Designing a minibinder for zinc finger SWIM domain-containing protein 7

The target is zinc finger SWIM domain-containing protein 7 from Cacopsylla melanoneura: MFLMQWQIKTAHFQKDFPITNNRTMDELVSSQNQIPMDCSSSSSQLAKALIERLHQEYLDTNEFSLDLLAALYHCFGNTFERALKQVDSKPLILYKSTAGQQLWKVQSSDDTSIYILPHVNFCKCEVYKYQVLQQNIELTCKHYLSAHLNYARKMYQVEQISDKTMRELLRTVYISPGYV

Starting binder: QSELLRELRRIVPKLDPELKELFDRNIDDIVKRGPDSKPGRIFIKKLIGAAKFFLKEQEKEEAQQ

The two are predicted to dock like this:
């Protein structure tokens, strides 16, 4: 149900740029490998439910309520604080392909780039690997959370790219020898 | 049963059916993994915070009807 509400909000943003029906991403995810860290788990769905409220509130009022910010702080703890520092320091870069796919680029503090799929609670960073996947004590990492904060606030730069470049980015970012 | 898990189970039944189902699945997962372990206790506290937020929001919406 929360994934459907998220899809509805994304579909509203996606009148010009469809997200869920891009065969390139679905083909890569379904045919090449697994994303073992995902997004279908109950804890990942909880993180997405909170993030969906974050998007809904900004759409409705152009701000986040103190109640929502307090809940995000309680649920994400230091991850939320780090995400807020990330949103202040570096802009989100939103890649859009000709076919309407989106891929979000977050710059890490060490200048490496981290790519986020909007609909998949997953990140390659060490915090996600260790605290989310292995220890099950965090719901997500600062990169995923900061990307959604900036997207909701419209604090991003759009870069148009070709469908070919998008496919190459998606293949390189999420399909690696360690996962294949 | 830990005190944290009892608190969570007191709040969750008050939520809308779809939210209740989501929290029940999370509770089941934590019980299987060990609700009294350090990671389990940390996660239950996060669940309590989220449940309280959704309940408060639900009550605001009902008051506006």
């Amino acid at each position: 149900m929360f994934l459907m509400q998220w899809q509805i909000k994304t579909a509203h943003f996606q009148k010009d740029f469809p997200i869920t029906n891009n065969r390139t991403m679905d083909e890569l995810v379904s045919s090449q490998n697994q994303i073992p860290m995902d997004c279908s788990s109950s804890s990942s769905q909880l993180a997405k439910a909170l993030i969906e409220r974050l998007h809904q509130e900004y759409l409705d009022t152009n701000e986040f309520s103190l109640d929502l910010l307090a809940a995000l702080y309680h649920c994400f703890g230091n991850t939320f604080e780090r995400a807020l520092k990330q949103v202040d320091s570096k802009p989100l870069i939103l890649y859009k392909s000709t076919a309407g796919q989106q891929l979000w680029k977050v710059q890490s503090s060490d200048d490496t780039s981290i790519y986020i799929l909007p609909h998949v609670n997953f990140c390659k960073c060490e915090v996600y690997k260790y605290q989310v996947l292995q220890q099950n004590i965090e719901l997500t990492c600062k990169h995923y959370l900061s990307a959604h904060l900036n997207y909701a606030r419209k604090m991003y730069q759009v870069e148009q790219i070709s469908d070919k470049t998008m496919r190459e980015l998606l293949r390189t970012v999420y399909i690696s020898p360690g996962y294949v | 049963q830990s005190e944290l898990l009892r608190e969570l189970r007191r709040i969750v039944p008050k939520l809308d059916p779809e939210l209740k189902e989501l929290f029940d699945r999370n509770i089941d997962d934590i019980v299987k993994r060990g609700p009294d372990s350090k990671p389990g206790r940390i996660f239950i506290k996060k669940l309590i915070g989220a449940a309280k937020f959704f309940l408060k929001e639900q009550e605001k919406e009902e008051a506006q009807q």

All structures and binding outcomes here are computed predictions, not assay measurements.

Mutant 1. Problem: Binder Arg33 rests against target Asn136, Lys45 hydrogen-bonds to target His74 through its backbone, Phe53 packs among target Leu50, Arg53, Asp67, Leu68 and Ala71, and Glu57 pairs with target Arg53. Can I order Arg33→Glu + Lys45→Tyr + Phe53→Asn + Glu57→Ala without worrying about losing binding? Solution: No, predicted binding drops sharply, and no reliable complex emerges. Losing the well-embedded ring is a plausible cause, but no replacement is tested alone.

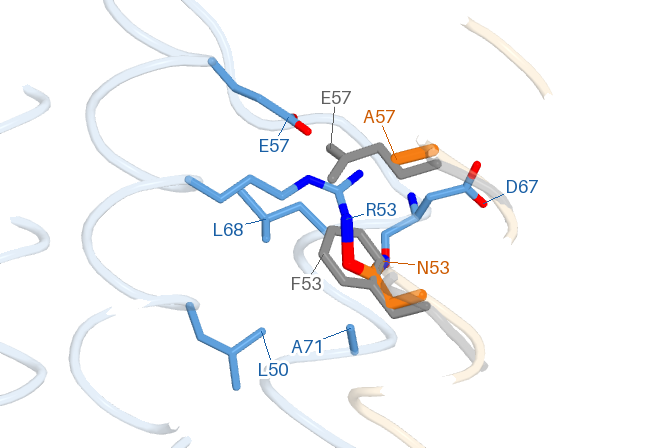
Phe53→Asn + Glu57→Ala near target Leu50, Arg53 and Leu68, with old side chains gray, new ones orange and target residues blue. Here and below, any dashes link polar atoms that lie close in one sampled model; only those that persist from model to model count as bonds in the text.

Mutant 2. Problem: Binder Phe54, in helix 3, lies against target Ala49, Leu50 and Arg53. Is Phe54→Arg predicted to bind more strongly? Solution: No, it appears to bind far more weakly, with no dependable placement. Arginine probably suits this greasy patch poorly and may repel target Arg53.

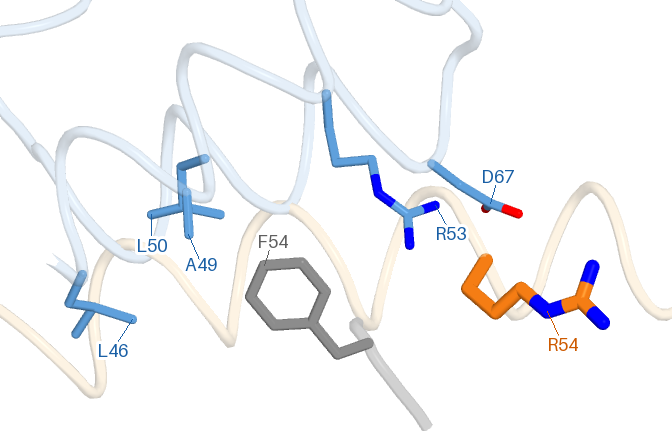
Phe54→Arg, overlaid on the earlier pose, near target Ala49, Leu50 and Arg53.

Mutant 3. Problem: Binder Phe23, in helix 2, touches target Leu46. Does Phe23→Ala make the binder stickier? Solution: No, it is predicted to be much less sticky, and its docking is uncertain. A lone methyl group may leave a hole in the nonpolar packing.

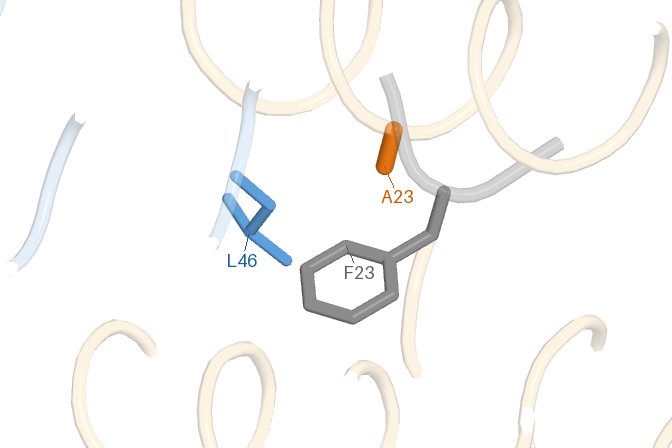
Phe23→Ala beside target Leu46.

Mutant 4. Problem: Binder Lys46 engages target Cys75 and Glu138, Phe54 covers the patch around target Leu50, and Lys56 and Glu57 pair with target Asp67 and Arg53, respectively. Is Lys46→Tyr + Phe54→Tyr + Lys56→Gly + Glu57→Leu a stronger or weaker binder than the current lead? Solution: Much weaker, by prediction, with no convincing complex. Removing these salt bridges together and putting flexible glycine in a helix could both contribute.

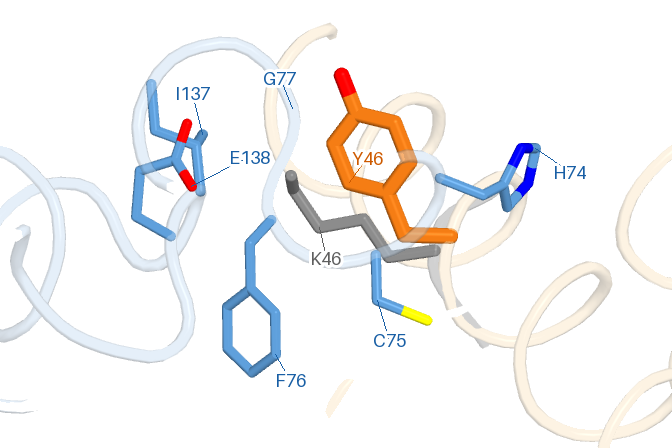
Lys46→Tyr, overlaid on the earlier pose, near target Cys75 and Glu138.

Mutant 5. Problem: Binder Asp29, in helix 2, hydrogen-bonds to target Ser42. Does Asp29→Ser show enhanced affinity over the current lead? Solution: No, predicted affinity is diminished, so the starting design stays ahead. Serine only grazes target Ser42, and the lost negative charge may matter.

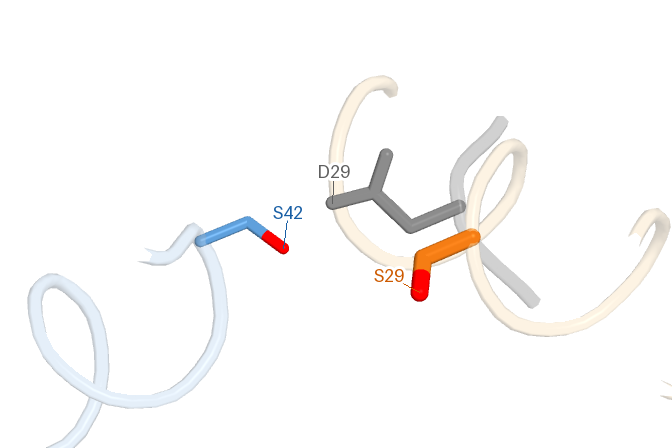
Asp29→Ser beside target Ser42.

Mutant 6. Problem: Binder Phe23 sits against target Leu46. Can I order Phe23→Met without risking binding? Solution: Yes, predicted binding improves greatly, and this becomes the current lead. Methionine itself hardly reaches target Leu46, but binder Phe54 now does, giving up target Ala49, while binder Phe53 leaves target Leu50. Perhaps methionine fills space that alanine cannot, yet lets its neighbors settle better than a rigid ring does.

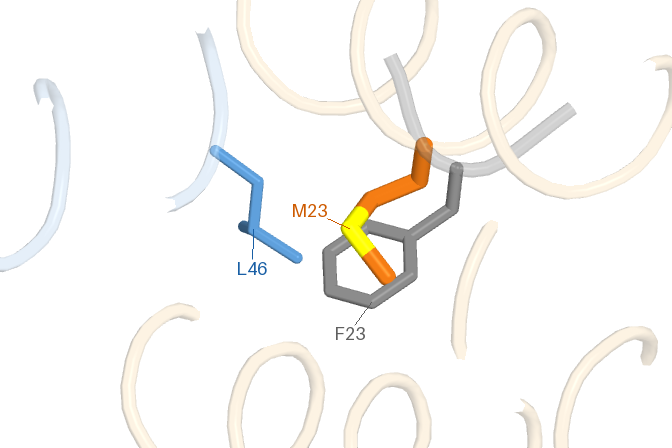
Phe23→Met beside target Leu46.

Mutant 7. Problem: Binder Phe43, in helix 3, contacts target Ser43 and Leu139. Is Phe43→Met predicted to bind more strongly? Solution: Yes, it appears stronger and is carried forward. Methionine lies along target Asn136, Ile137 and Leu139, and binder Ile42 picks up target Ile137, although binder Lys45 loses its backbone hydrogen bond. A flexible nonpolar chain probably follows this target loop better.

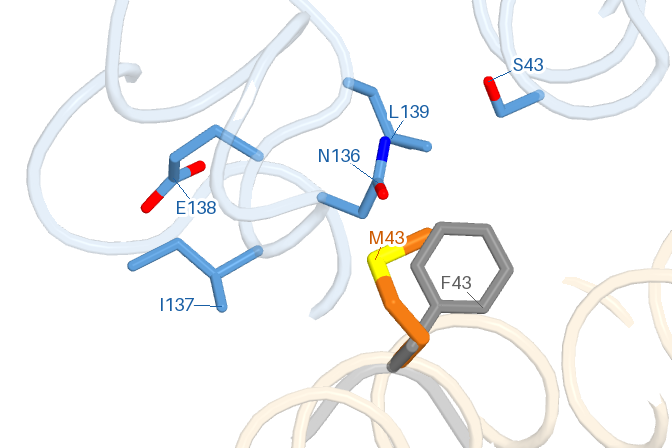
Phe43→Met near target Ser43, Asn136, Ile137 and Leu139.

Mutant 8. Problem: Binder Arg25 hydrogen-bonds to target Gln45, Lys46 holds target Cys75 and Glu138, Phe53 meets target Arg53, Asp67, Leu68 and Ala71, and Glu57 pairs with target Arg53. Does Arg25→Met + Lys46→Phe + Phe53→Met + Glu57→Gln make the binder stickier? Solution: No, it is modelled as far less sticky, without a trustworthy binding position. Phenylalanine cannot supply lysine's salt bridge or side-chain hydrogen bond, though the other replacements may share the blame.

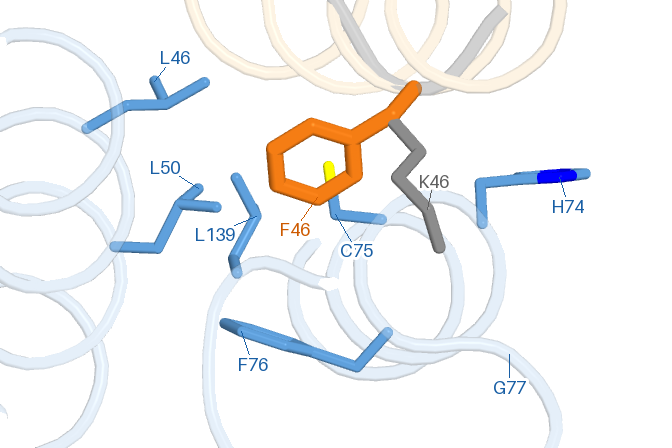
Lys46→Phe, overlaid on the earlier pose, near target His74, Cys75 and Phe76.

Mutant 9. Problem: Binder Lys46, in helix 3, packs against target Cys75 and Glu138, hydrogen-bonding to the former's backbone and forming a salt bridge with the latter. Is Lys46→Arg stronger or weaker than the current lead? Solution: Weaker, in the prediction, so lysine stays. Arginine keeps both polar links and adds a hydrogen bond to the target Ile137 backbone, but no longer packs against Glu138. These contacts do not clearly explain the drop.

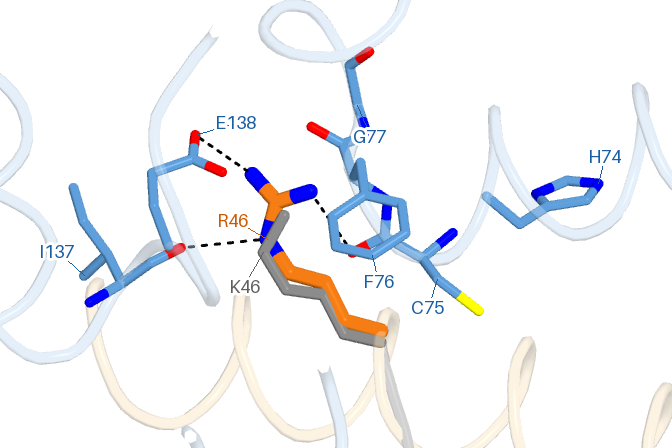
Lys46→Arg near target Cys75, Ile137 and Glu138.

Mutant 10. Problem: Binder Leu19 skims target Arg53, Ile44 has no lasting target contact, Lys46 holds target Cys75 and Glu138, and Gly49 brushes target His74 and Cys75. Does Leu19→Lys + Ile44→Leu + Lys46→Arg + Gly49→Ala show enhanced affinity? Solution: Yes, predicted affinity is enhanced, and all four enter the current lead. Binder Ala49 packs against target His74 and Cys75, while Arg46 keeps the salt bridge and hydrogen-bonds to the target Phe76 backbone. Binder Lys19 and Leu44 make no steady contact, and some packing by binder Phe53, Phe54 and Lys56 disappears. Alanine may fill a gap and stiffen the helix, but its share is not isolated, and arginine alone fared worse.

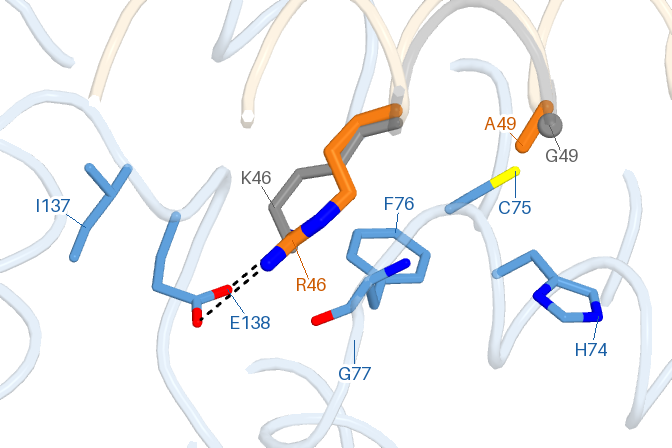
Lys46→Arg + Gly49→Ala near target His74, Cys75, Phe76 and Glu138.

Mutant 11. Problem: Binder Asp29 still hydrogen-bonds to target Ser42. Can I order Asp29→Glu without losing binding? Solution: Yes, predicted binding holds about steady, and the current lead stands. Like serine earlier, glutamate scarcely touches target Ser42, suggesting that the acidic character counts for more than this hydrogen bond.

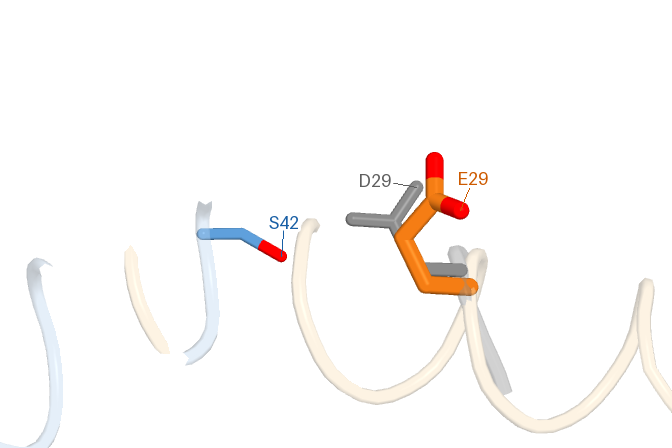
Asp29→Glu beside target Ser42.

Mutant 12. Problem: Binder Pro39, early in helix 3, leans on target Ile137. Is Pro39→Ser predicted to bind more strongly? Solution: No, it appears comparable, and proline remains. Serine rests against target Asn136 instead, so one small loop contact seems able to stand in for another.

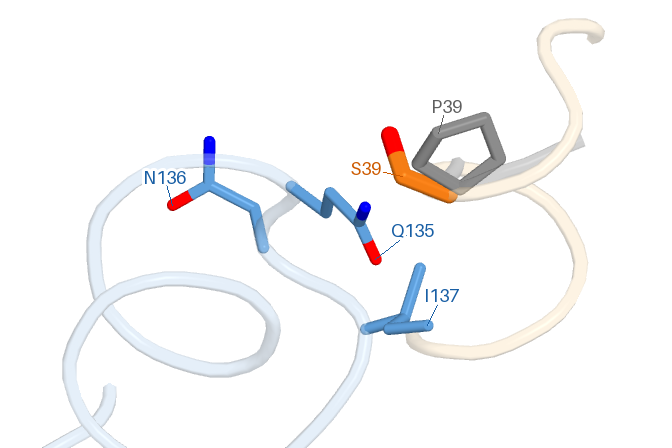
Pro39→Ser near target Asn136 and Ile137.

Mutant 13. Problem: Binder Ala50, in helix 3, packs against target Leu50. Does Ala50→Leu make the binder stickier? Solution: No, it is predicted to be much less sticky. The new leucine reaches target Leu46, Leu50 and Cys75, but binder Arg46 loses its hydrogen bond to target Phe76, Ala49 loses target Cys75, and Phe54 loses target Leu50. Despite renewed packing against target Asp67, the extra bulk probably wedges the surfaces apart.

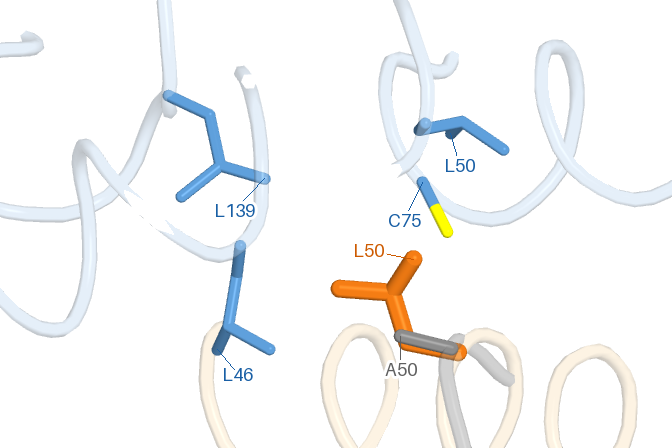
Ala50→Leu among target Leu46, Leu50 and Cys75.

Mutant 14. Problem: Binder Leu22 covers target Gln45 and Leu46, Arg25 hydrogen-bonds to target Gln45, Arg46 engages target Cys75, Phe76 and Glu138, and Lys60 has no persistent contact. Is Leu22→Trp + Arg25→Ser + Arg46→Lys + Lys60→His stronger or weaker than the current lead? Solution: Much weaker, as computed. Tryptophan adds target Ala49, serine bonds to target Ser42, and lysine keeps the salt bridge. However, binder Asn26 loses a hydrogen bond to target Ser42 and its packing on target Leu46, while binder Ala49 leaves target Cys75. Bulky tryptophan may displace helix 2, though it is never tested alone.

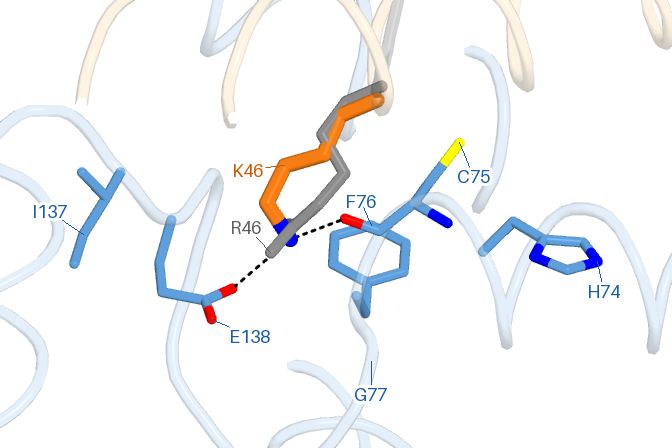
Arg46→Lys near target Cys75, Phe76 and Glu138.

Mutant 15. Problem: Binder Glu57, in helix 3, forms a salt bridge with target Arg53 but lies near the target's own, like-charged Glu57. Does Glu57→Asn show enhanced affinity? Solution: No, predicted affinity is comparable, and glutamate is kept. Asparagine still packs against target Arg53, and binder Glu61 takes over the salt bridge. That substitute, along with reduced repulsion, may offset the loss.

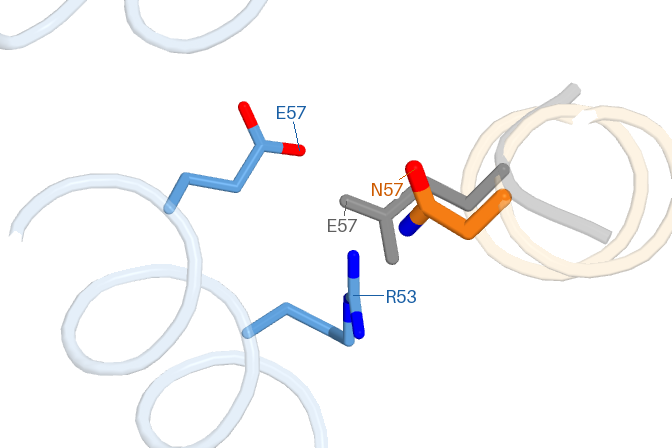
Glu57→Asn near target Arg53 and Glu57.

Mutant 16. Problem: Binder Lys56, in helix 3, pairs with target Asp67. Can I order Lys56→Ala without worrying about binding? Solution: Yes, predicted binding is about unchanged, so the current lead stands. Alanine makes no lasting contact, suggesting that this salt bridge contributes little.

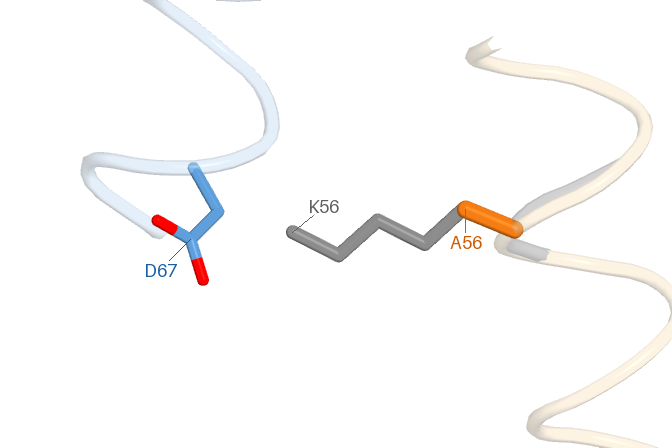
Lys56→Ala near target Asp67.

The best design is mutant 10, carrying Leu19→Lys + Phe23→Met + Phe43→Met + Ile44→Leu + Lys46→Arg + Gly49→Ala. It has a confidently modelled interface and is predicted to bind far better than the start.

Final binder: QSELLRELRRIVPKLDPEKKELMDRNIDDIVKRGPDSKPGRIMLKRLIAAAKFFLKEQEKEEAQQ

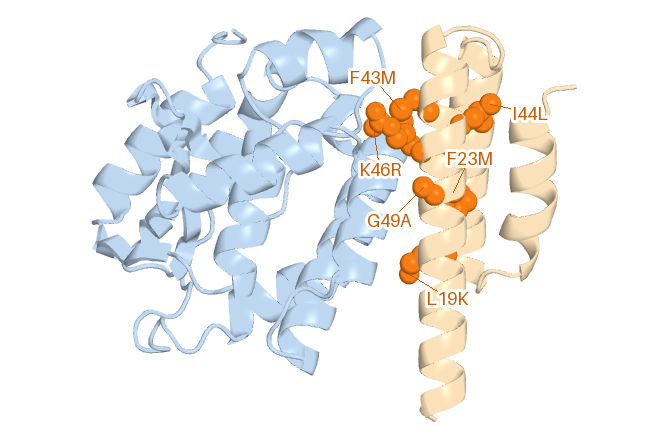
The final complex, with the target pale blue, the binder pale orange and side chains that differ from the start as orange spheres.

The predictions favor close nonpolar packing over target Leu46, Leu50 and their neighbors, supplied by binder Leu22, Leu47, Ala50, Phe53 and Phe54. They prefer flexible methionine to phenylalanine at binder positions 23 and 43, the latter against the target loop from Asn136 to Leu139. Small alanines fit at binder positions 49 and 50.

Around this core, the favored designs keep binder Arg25 and Asn26 hydrogen-bonding to target Gln45, Ser42 and Ser43, an acid at binder position 29, and a positive side chain at 46 facing target Glu138, with arginine succeeding only alongside other replacements. Binder positions 39, 56 and 57 each tolerate the single change tried. The predictions argue against alanine at binder position 23, serine at 29, leucine's bulk at 50, arginine at 54, and removing several established contacts at once.